# Designing a nanobody against a helix-turn-helix regulator

The target is a helix-turn-helix transcriptional regulator from Pseudomonadota.

Target sequence, possibly a single domain: MAKSYQIDDCPVARTLDLIGERWTLLLLRDLLLHGPRRFQDFQASLPGVAPNTLSARLKTMEDNGLVRREMYSERPPRLEYVLTDKGKSLGPVVKAMREWGSKHR

Starting nanobody (both chains are numbered sequentially): EVQLVESGGGLVQPGGSLRLSCAASGGTLYYSLVGWFRQAPGKEREFVAAIYIIRGTTAYADSVKGRFTISADNSKNTAYLQMNSLKPEDTAVYYCAKYTGYPYDDWGQGTLVTVSS

A model of the two together, with the target as the first chain:
Amino acid sequence: MAKSYQIDDCPVARTLDLIGERWTLLLLRDLLLHGPRRFQDFQASLPGVAPNTLSARLKTMEDNGLVRREMYSERPPRLEYVLTDKGKSLGPVVKAMREWGSKHR
Amino acid sequence: EVQLVESGGGLVQPGGSLRLSCAASGGTLYYSLVGWFRQAPGKEREFVAAIYIIRGTTAYADSVKGRFTISADNSKNTAYLQMNSLKPEDTAVYYCAKYTGYPYDDWGQGTLVTVSS
Repeated sequence: MAKSYQIDDCPVARTLDLIGERWTLLLLRDLLLHGPRRFQDFQASLPGVAPNTLSARLKTMEDNGLVRREMYSERPPRLEYVLTDKGKSLGPVVKAMREWGSKHR
Repeated sequence: EVQLVESGGGLVQPGGSLRLSCAASGGTLYYSLVGWFRQAPGKEREFVAAIYIIRGTTAYADSVKGRFTISADNSKNTAYLQMNSLKPEDTAVYYCAKYTGYPYDDWGQGTLVTVSS
């Protein structure tokens, strides 16, 4: 990811550099709620996202160490997305967003 | 576009060994799930083995477990299928393919393996 929010010593900006693109927090939410997810599972929960946008967001999340792909047993084997420990550590952030959003309808 | 070229097929006696290679160009296999499949005459293509190269995670069809080993050499951008203790029922055209999410879409042209006396 380019340094689009490069502000000196700003932890919020550093966080936004990782999760600030459209859809990224909703992808994190899906993984926190459901555990491992396949590409088509994200498409079903986020019908407004174009496939190439979804692919790009997942790639960026993977490059930033928030998710990884893992092989799962099927015939033939396929890949699914799982949260890393770093990705899981964003749970409180997503929880706070959900609580705020519920309160401010 | 990733291009896959299989090699290493041939005629071998029962009990023999062959190593198949799947060389890629136009993109790296390192971040890819690569599979080997085979198709015998008159039969549907069936899964043989797969490797998710960055993790080193492998899977095998029950019919080949203990006899076949899949591996990769990232410096040569190549996946390998070592086939030991070959049987006549292993006779097939062997294809390598790359997983693209829906389903395996990048396929090689195949290499023939014949196991016969």

Every structure here, and every gain, loss or tie in affinity, is computed rather than measured.

## The three binding loops

What happens when the starting nanobody receives L33W, Y52Q and Y99E together?

Prediction: Affinity is computed to fall sharply. The binder's Leu33, Tyr52 and Tyr99 all rest against target Leu79 and its neighbors, and with all three replaced, no reliable binding arrangement emerges. The loss cannot be assigned to any one replacement, and the starting design remains the current lead.

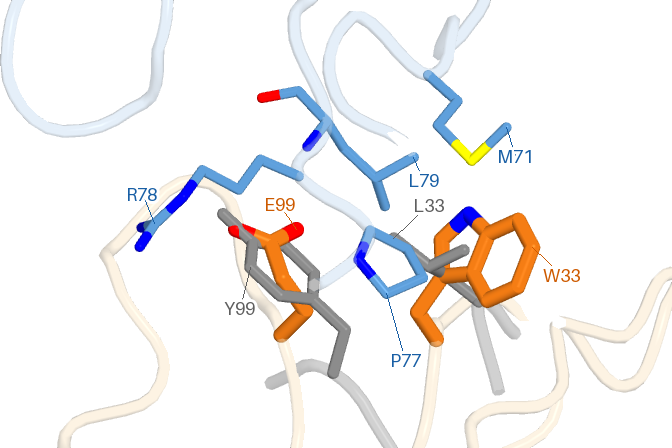
L33W and Y99E near target Met71, Pro77, Arg78 and Leu79, with old side chains in gray, new ones in orange and target residues in blue. Here and below, any dashes link polar atoms that lie close in one sampled model; some don't hold up in repeat predictions, and the text doesn't count them.

How does a candidate with Y52H, R55S and Y104R fare?

Prediction: This combination is expected to hurt badly. Binder Tyr52 lies against target Arg69, Met71 and Leu79, while binder Tyr104 touches target Pro76 and hydrogen-bonds to the Pro77 backbone. Disturbing both may outweigh any benefit from removing the binder's Arg55 charge near target Arg68, but the candidate's placement is too uncertain to tell.

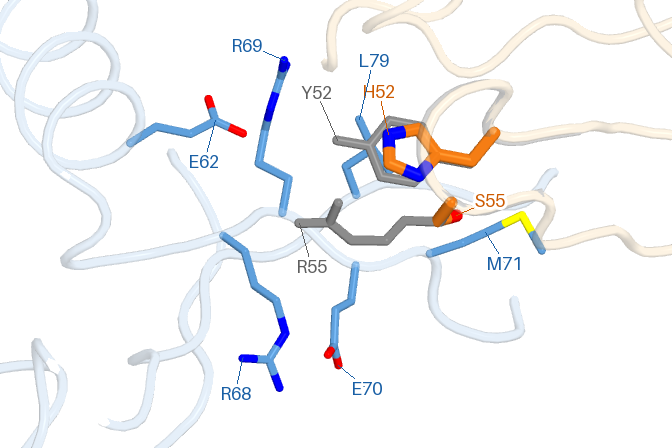
Y52H and R55S, overlaid on the earlier pose, near target Arg68, Arg69, Met71 and Leu79.

What does L33G do on its own?

Prediction: Predicted affinity decreases steeply. In CDR1, the binder's Leu33 nestles against target Met71, Pro77, Arg78 and Leu79. Glycine has no side chain to fill that space, and no convincing complex forms, suggesting that this leucine is a hydrophobic anchor.

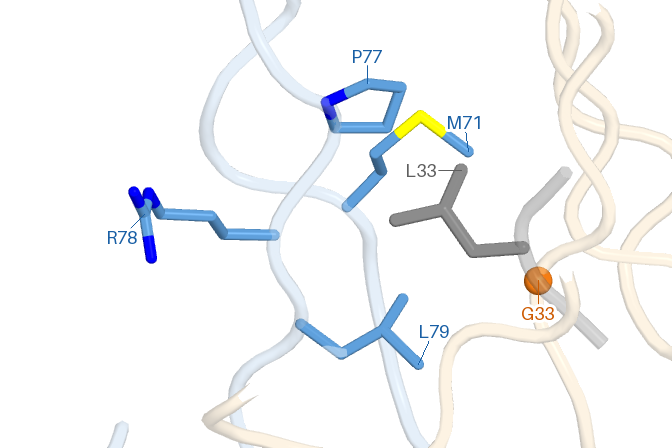
L33G beside target Met71, Pro77, Arg78 and Leu79.

And R55Q, in CDR2?

Prediction: The replacement is predicted to be harmless, but no real help. Binder Arg55 sits near the similarly charged target Arg68, whereas glutamine only grazes target Arg69 and Glu70. Any repulsion there seems to cost little, and the arginine stays.

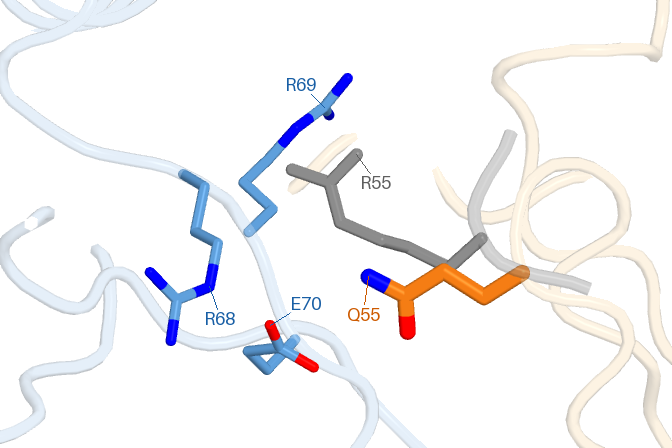
R55Q near target Arg68, Arg69 and Glu70.

## CDR3 and its neighbors

What is the effect of G101D?

Prediction: Predicted affinity increases. The binder's Gly101 has no consistent contact, but aspartate leans on target Phe39 and hydrogen-bonds to target Ser55. Nearby, binder Tyr102 gains contact with target Phe39 and a hydrogen bond to Gln43, and the binder's Thr100 backbone bonds to target Arg69. The new side chain may help settle the loop. This candidate becomes the current lead.

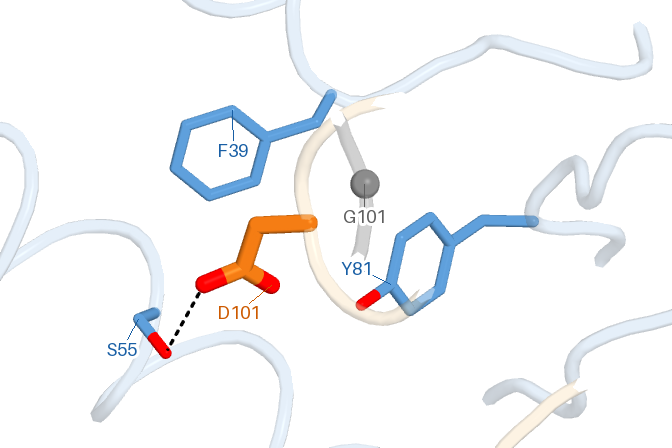
G101D with target Phe39, Ser55 and Tyr81.

With Asp101 in place, what does Y99R bring?

Prediction: It is computed to be unfavorable. Binder Tyr99 lies along target Arg78 and Leu79 and hydrogen-bonds to the Leu79 backbone. Arginine gives this up and puts a positive charge beside Arg78. Binder Asp101 trades its bond to target Ser55 for a salt bridge with Arg69 and a bond to Tyr81, apparently without making up the loss.

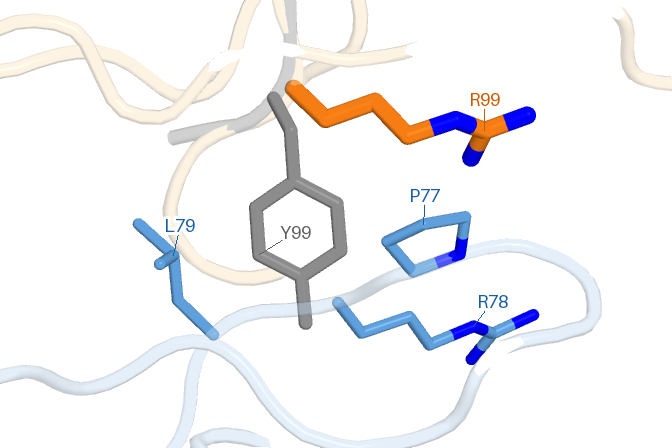
Y99R beside target Pro77, Arg78 and Leu79.

How do R55F, T100I and D101G work together?

Prediction: Predicted affinity is far lower. Returning to glycine removes the binder side chain that meets target Phe39 and Ser55, and the model finds no dependable fit. The starting design managed with that glycine, so the other replacements probably contribute, though neither is tested alone.

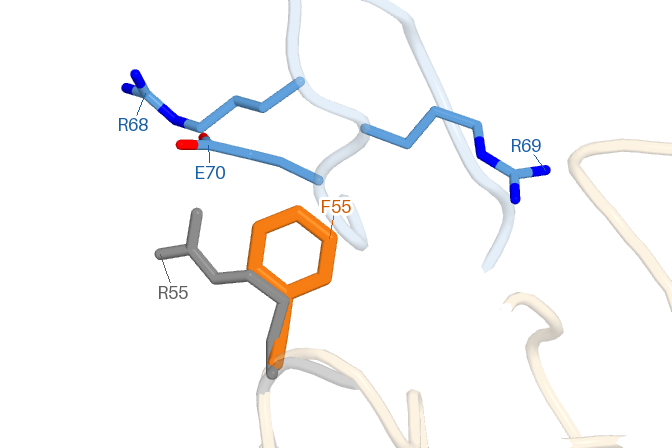
R55F, overlaid on the earlier pose, near target Arg68, Arg69 and Glu70.

What about Y99K?

Prediction: Lysine is expected to hurt. It only brushes target Leu79, losing the tyrosine's packing and hydrogen bond. Binder Tyr102 also loses its bond to target Gln43, and binder Tyr104 its packing against target Pro77. Both positive side chains seem poorly suited to a position facing target Arg78.

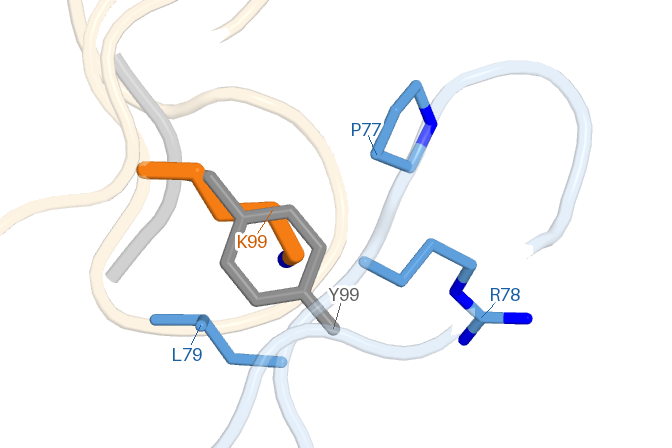
Y99K beside target Pro77, Arg78 and Leu79.

## The CDR1 and CDR3 tyrosines

Does Y31L change anything?

Prediction: Computed affinity is essentially unchanged. Binder residue 31 hydrogen-bonds to target Arg69 through its backbone, which leucine does just as tyrosine did. The ring appears to add little, and the current lead stands.

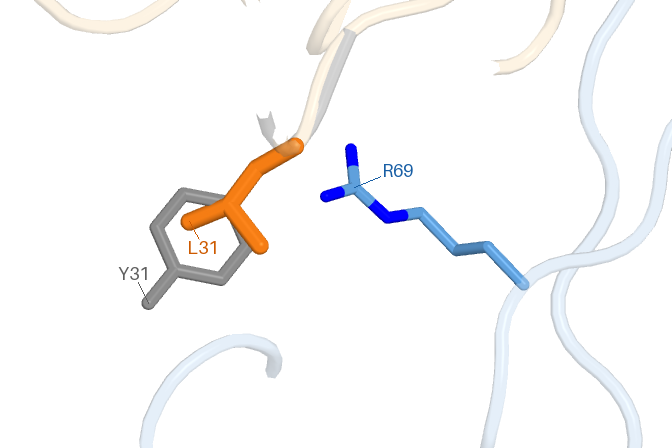
Y31L next to target Arg69.

What follows from Y104L?

Prediction: This replacement is predicted to be harmful. Binder Tyr104 covers target Pro76 and Pro77 and hydrogen-bonds to the Pro77 backbone, while the shorter leucine keeps no lasting contact. Binder Tyr99 also loses its hold on target Leu79, and binder Thr100 its bond to target Arg69. Aromatic rings pair well with proline, and this one may brace much of CDR3.

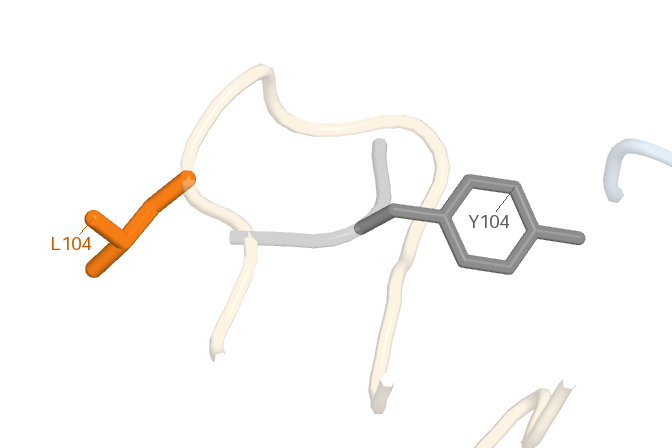
Y104L, with the previous binder overlaid on the new pose.

What if T57I, Y102F and Y104L are combined?

Prediction: A large decrease in affinity is predicted. In the current lead, binder Thr57 only skims target Met71, and binder Tyr102 bonds to target Gln43 through a hydroxyl that phenylalanine lacks. The candidate has no trustworthy docked structure. Y104L is already unfavorable alone, but the further loss cannot be apportioned.

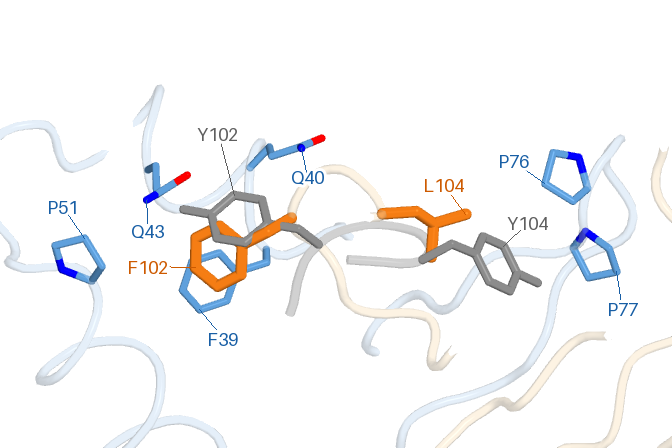
Y102F and Y104L, overlaid on the earlier pose, near target Phe39, Gln43, Pro76 and Pro77.

## CDR2 and the interface rim

How does Y52D fare alone?

Prediction: It is computed to be strongly unfavorable. Binder Tyr52 presses against target Arg69 and Leu79, and with aspartate the model cannot place the nanobody reliably. An acid might look like a natural partner for Arg69, but it is short, costly to bury and probably no substitute for a ring against leucine.

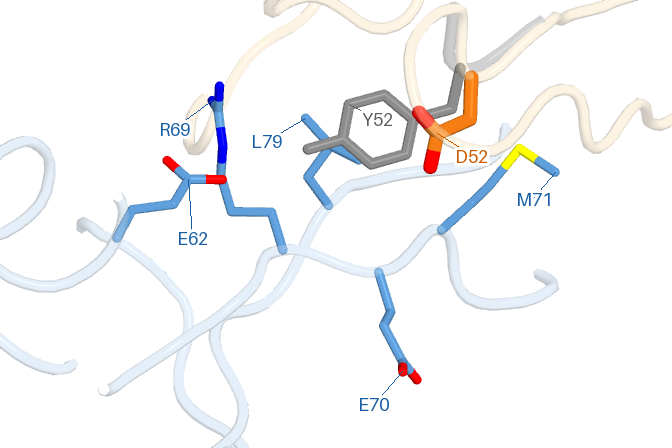
Y52D, overlaid on the earlier pose, near target Arg69, Met71 and Leu79.

What does R55W do?

Prediction: Predicted affinity is lower. Tryptophan removes the charge near target Arg68 but scarcely reaches Arg69. Although binder Thr57 gains packing on target Met71, binder Leu33 loses it, and binder Tyr99 loses its contact with target Arg78 and its bond to Leu79. The bulky side chain may nudge the nanobody out of position.

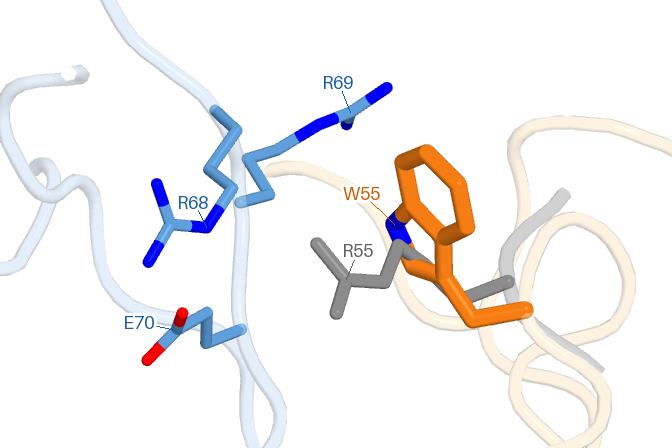
R55W near target Arg68, Arg69 and Glu70.

What is the outcome of Y102V?

Prediction: The effect is computed to be roughly neutral. Binder Tyr102 touches target Phe39 and Gln40 and hydrogen-bonds to Gln43, and valine preserves none of this. The contacts do not explain the tie, which suggests they are dispensable. The current lead keeps its tyrosine.

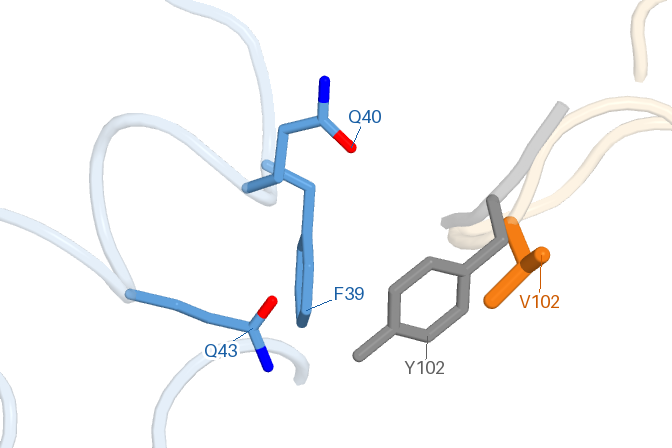
Y102V near target Phe39, Gln40 and Gln43.

And R55Y?

Prediction: Predicted affinity holds about level. Tyrosine makes glancing contact with target Glu62, Arg68 and Arg69, and binder Thr57 settles against target Met71. The packing losses seen with tryptophan do not recur, perhaps because this ring is smaller. The replacement is not kept.

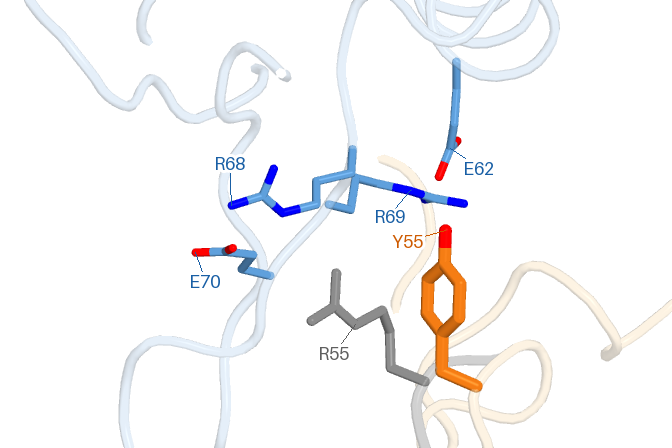
R55Y near target Glu62, Arg68, Arg69 and Glu70.

## CDR1 and the target's strands

What does Y31R do in CDR1?

Prediction: It is expected to help. Binder Arg31 retains the backbone hydrogen bond to target Arg69 and adds a salt bridge with Asp63 on a target helix, despite the nearby positive charge of target Lys59. Since leucine made no difference here, the charge pair is the likely source of the gain. This candidate is now the current lead.

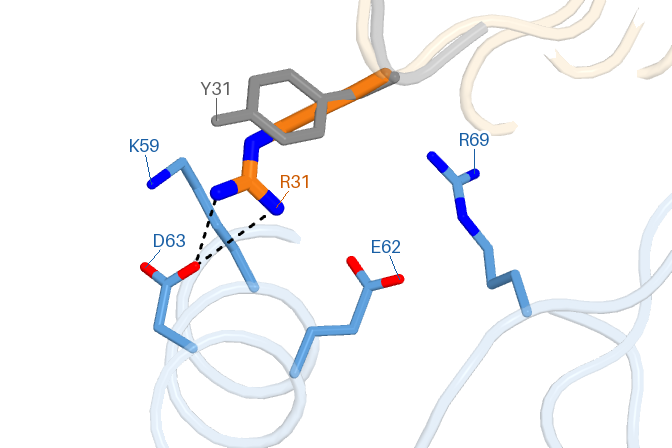
Y31R with target Lys59, Glu62, Asp63 and Arg69.

How does the current lead respond to Y52F?

Prediction: The replacement is predicted to be harmless, with no clear gain. Binder Phe52 keeps the tyrosine's packing on target Arg69, Met71 and Leu79 and also touches Glu70. Together with the aspartate result, this suggests that the ring matters and the hydroxyl does not. Tyrosine stays in the current lead.

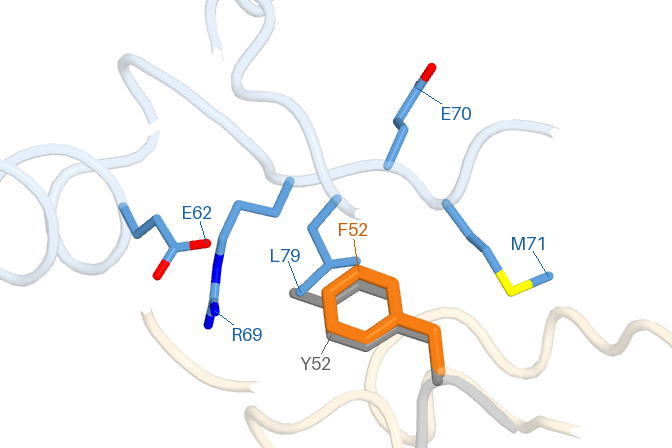
Y52F against target Arg69, Glu70, Met71 and Leu79.

What comes of Y52F, Y99D and D101R together?

Prediction: Computed affinity is about the same. Binder Asp99 swaps the tyrosine's contacts with target Arg78 and Leu79 for a salt bridge to Arg69. Binder Arg101 still meets target Phe39 and Ser55, and adds packing on Pro51 and a hydrogen bond to Asn52. Meanwhile, binder Phe52 and Leu33 lose touch with target Met71, and binder Thr100 loses its bond to Arg69. Gains and losses may cancel, and nothing is carried forward.

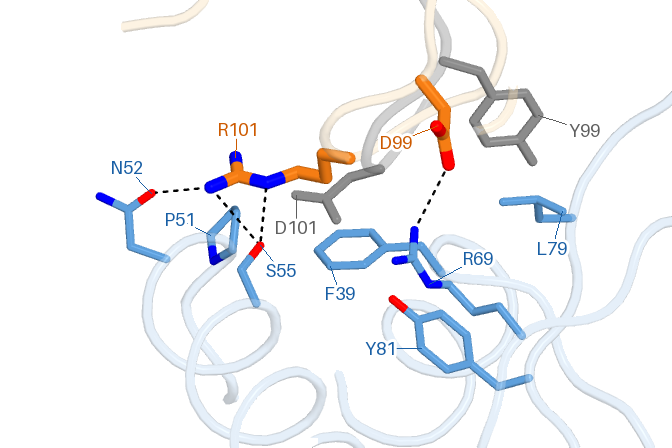
D101R and Y99D among target Phe39, Pro51, Asn52, Ser55, Arg69 and Leu79.

How about Y52F, I54L and Y99E?

Prediction: Predicted affinity is higher, and this candidate becomes the current lead. Binder Glu99 keeps the tyrosine's packing on target Arg78 and its bond to the Leu79 backbone, and adds a salt bridge with Arg78. Binder Phe52 holds target Arg69 and Leu79 but not Met71, while binder Leu54 lightly touches target Glu62 and Arg69, where isoleucine had no stable contact. Binder Thr100 loses its bond to Arg69, and binder Arg31 now sits near that residue's positive charge.

The salt bridge is a plausible cause, but neither Y99E nor I54L is tested alone. Y99E also appeared in the very first candidate, so its companions evidently matter.

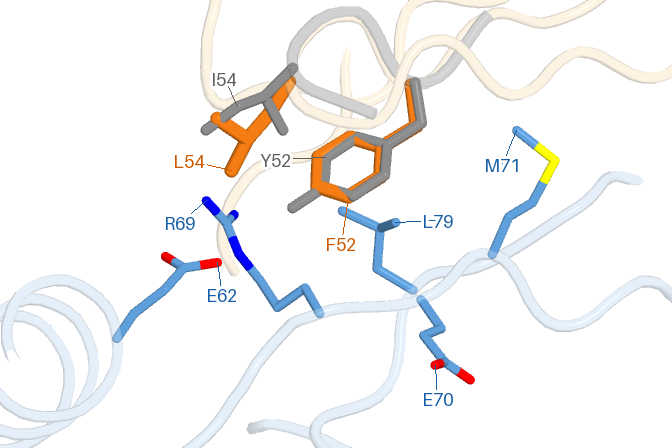
Y52F and I54L near target Glu62, Arg69, Met71 and Leu79.

## What this target wants

The best design overall carries Y31R, Y52F, I54L, Y99E and G101D. Its predicted affinity is far higher than that of the start, and its modelled interface is moderately confident.

Final sequence: EVQLVESGGGLVQPGGSLRLSCAASGGTLYRSLVGWFRQAPGKEREFVAAIFILRGTTAYADSVKGRFTISADNSKNTAYLQMNSLKPEDTAVYYCAKETDYPYDDWGQGTLVTVSS

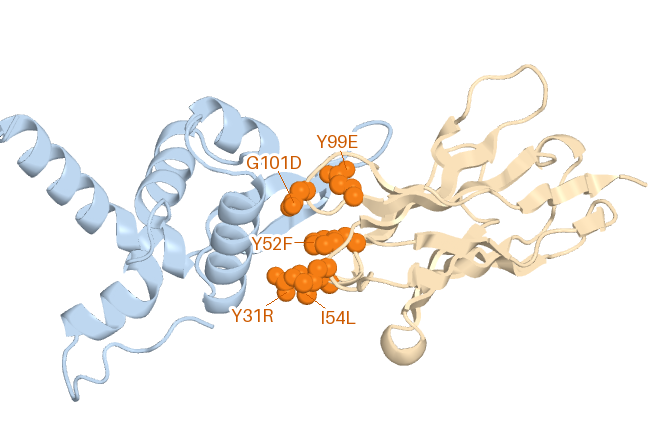
The final complex, with the target in pale blue, the binder in pale orange and side chains that differ from the start as orange spheres.

The predictions favor hydrophobic cover over target Met71, Pro76, Pro77 and Leu79. On the binder, that means leucine at 33, an aromatic ring at 52 and tyrosine at 104. The nanobody's Phe37, Phe47 and Ala50 also rest on the prolines, and its Asp62 pairs with target Arg75, though these positions were never varied.

Around that core, the predictions favor well-matched polar side chains. Binder Arg31 reaches target Asp63 and, in the final model, Glu62. Binder Glu99 complements target Arg78, although its support comes from a combination. Binder position 101 does better with aspartate than glycine, touching target Phe39 and hydrogen-bonding to Ser55, and arginine can make those contacts too. Binder positions 55 and 102 are more forgiving.

The binder replacements to avoid, by these predictions, are glycine at 33, aspartate at 52, tryptophan at 55, a positive charge at 99 and leucine at 104.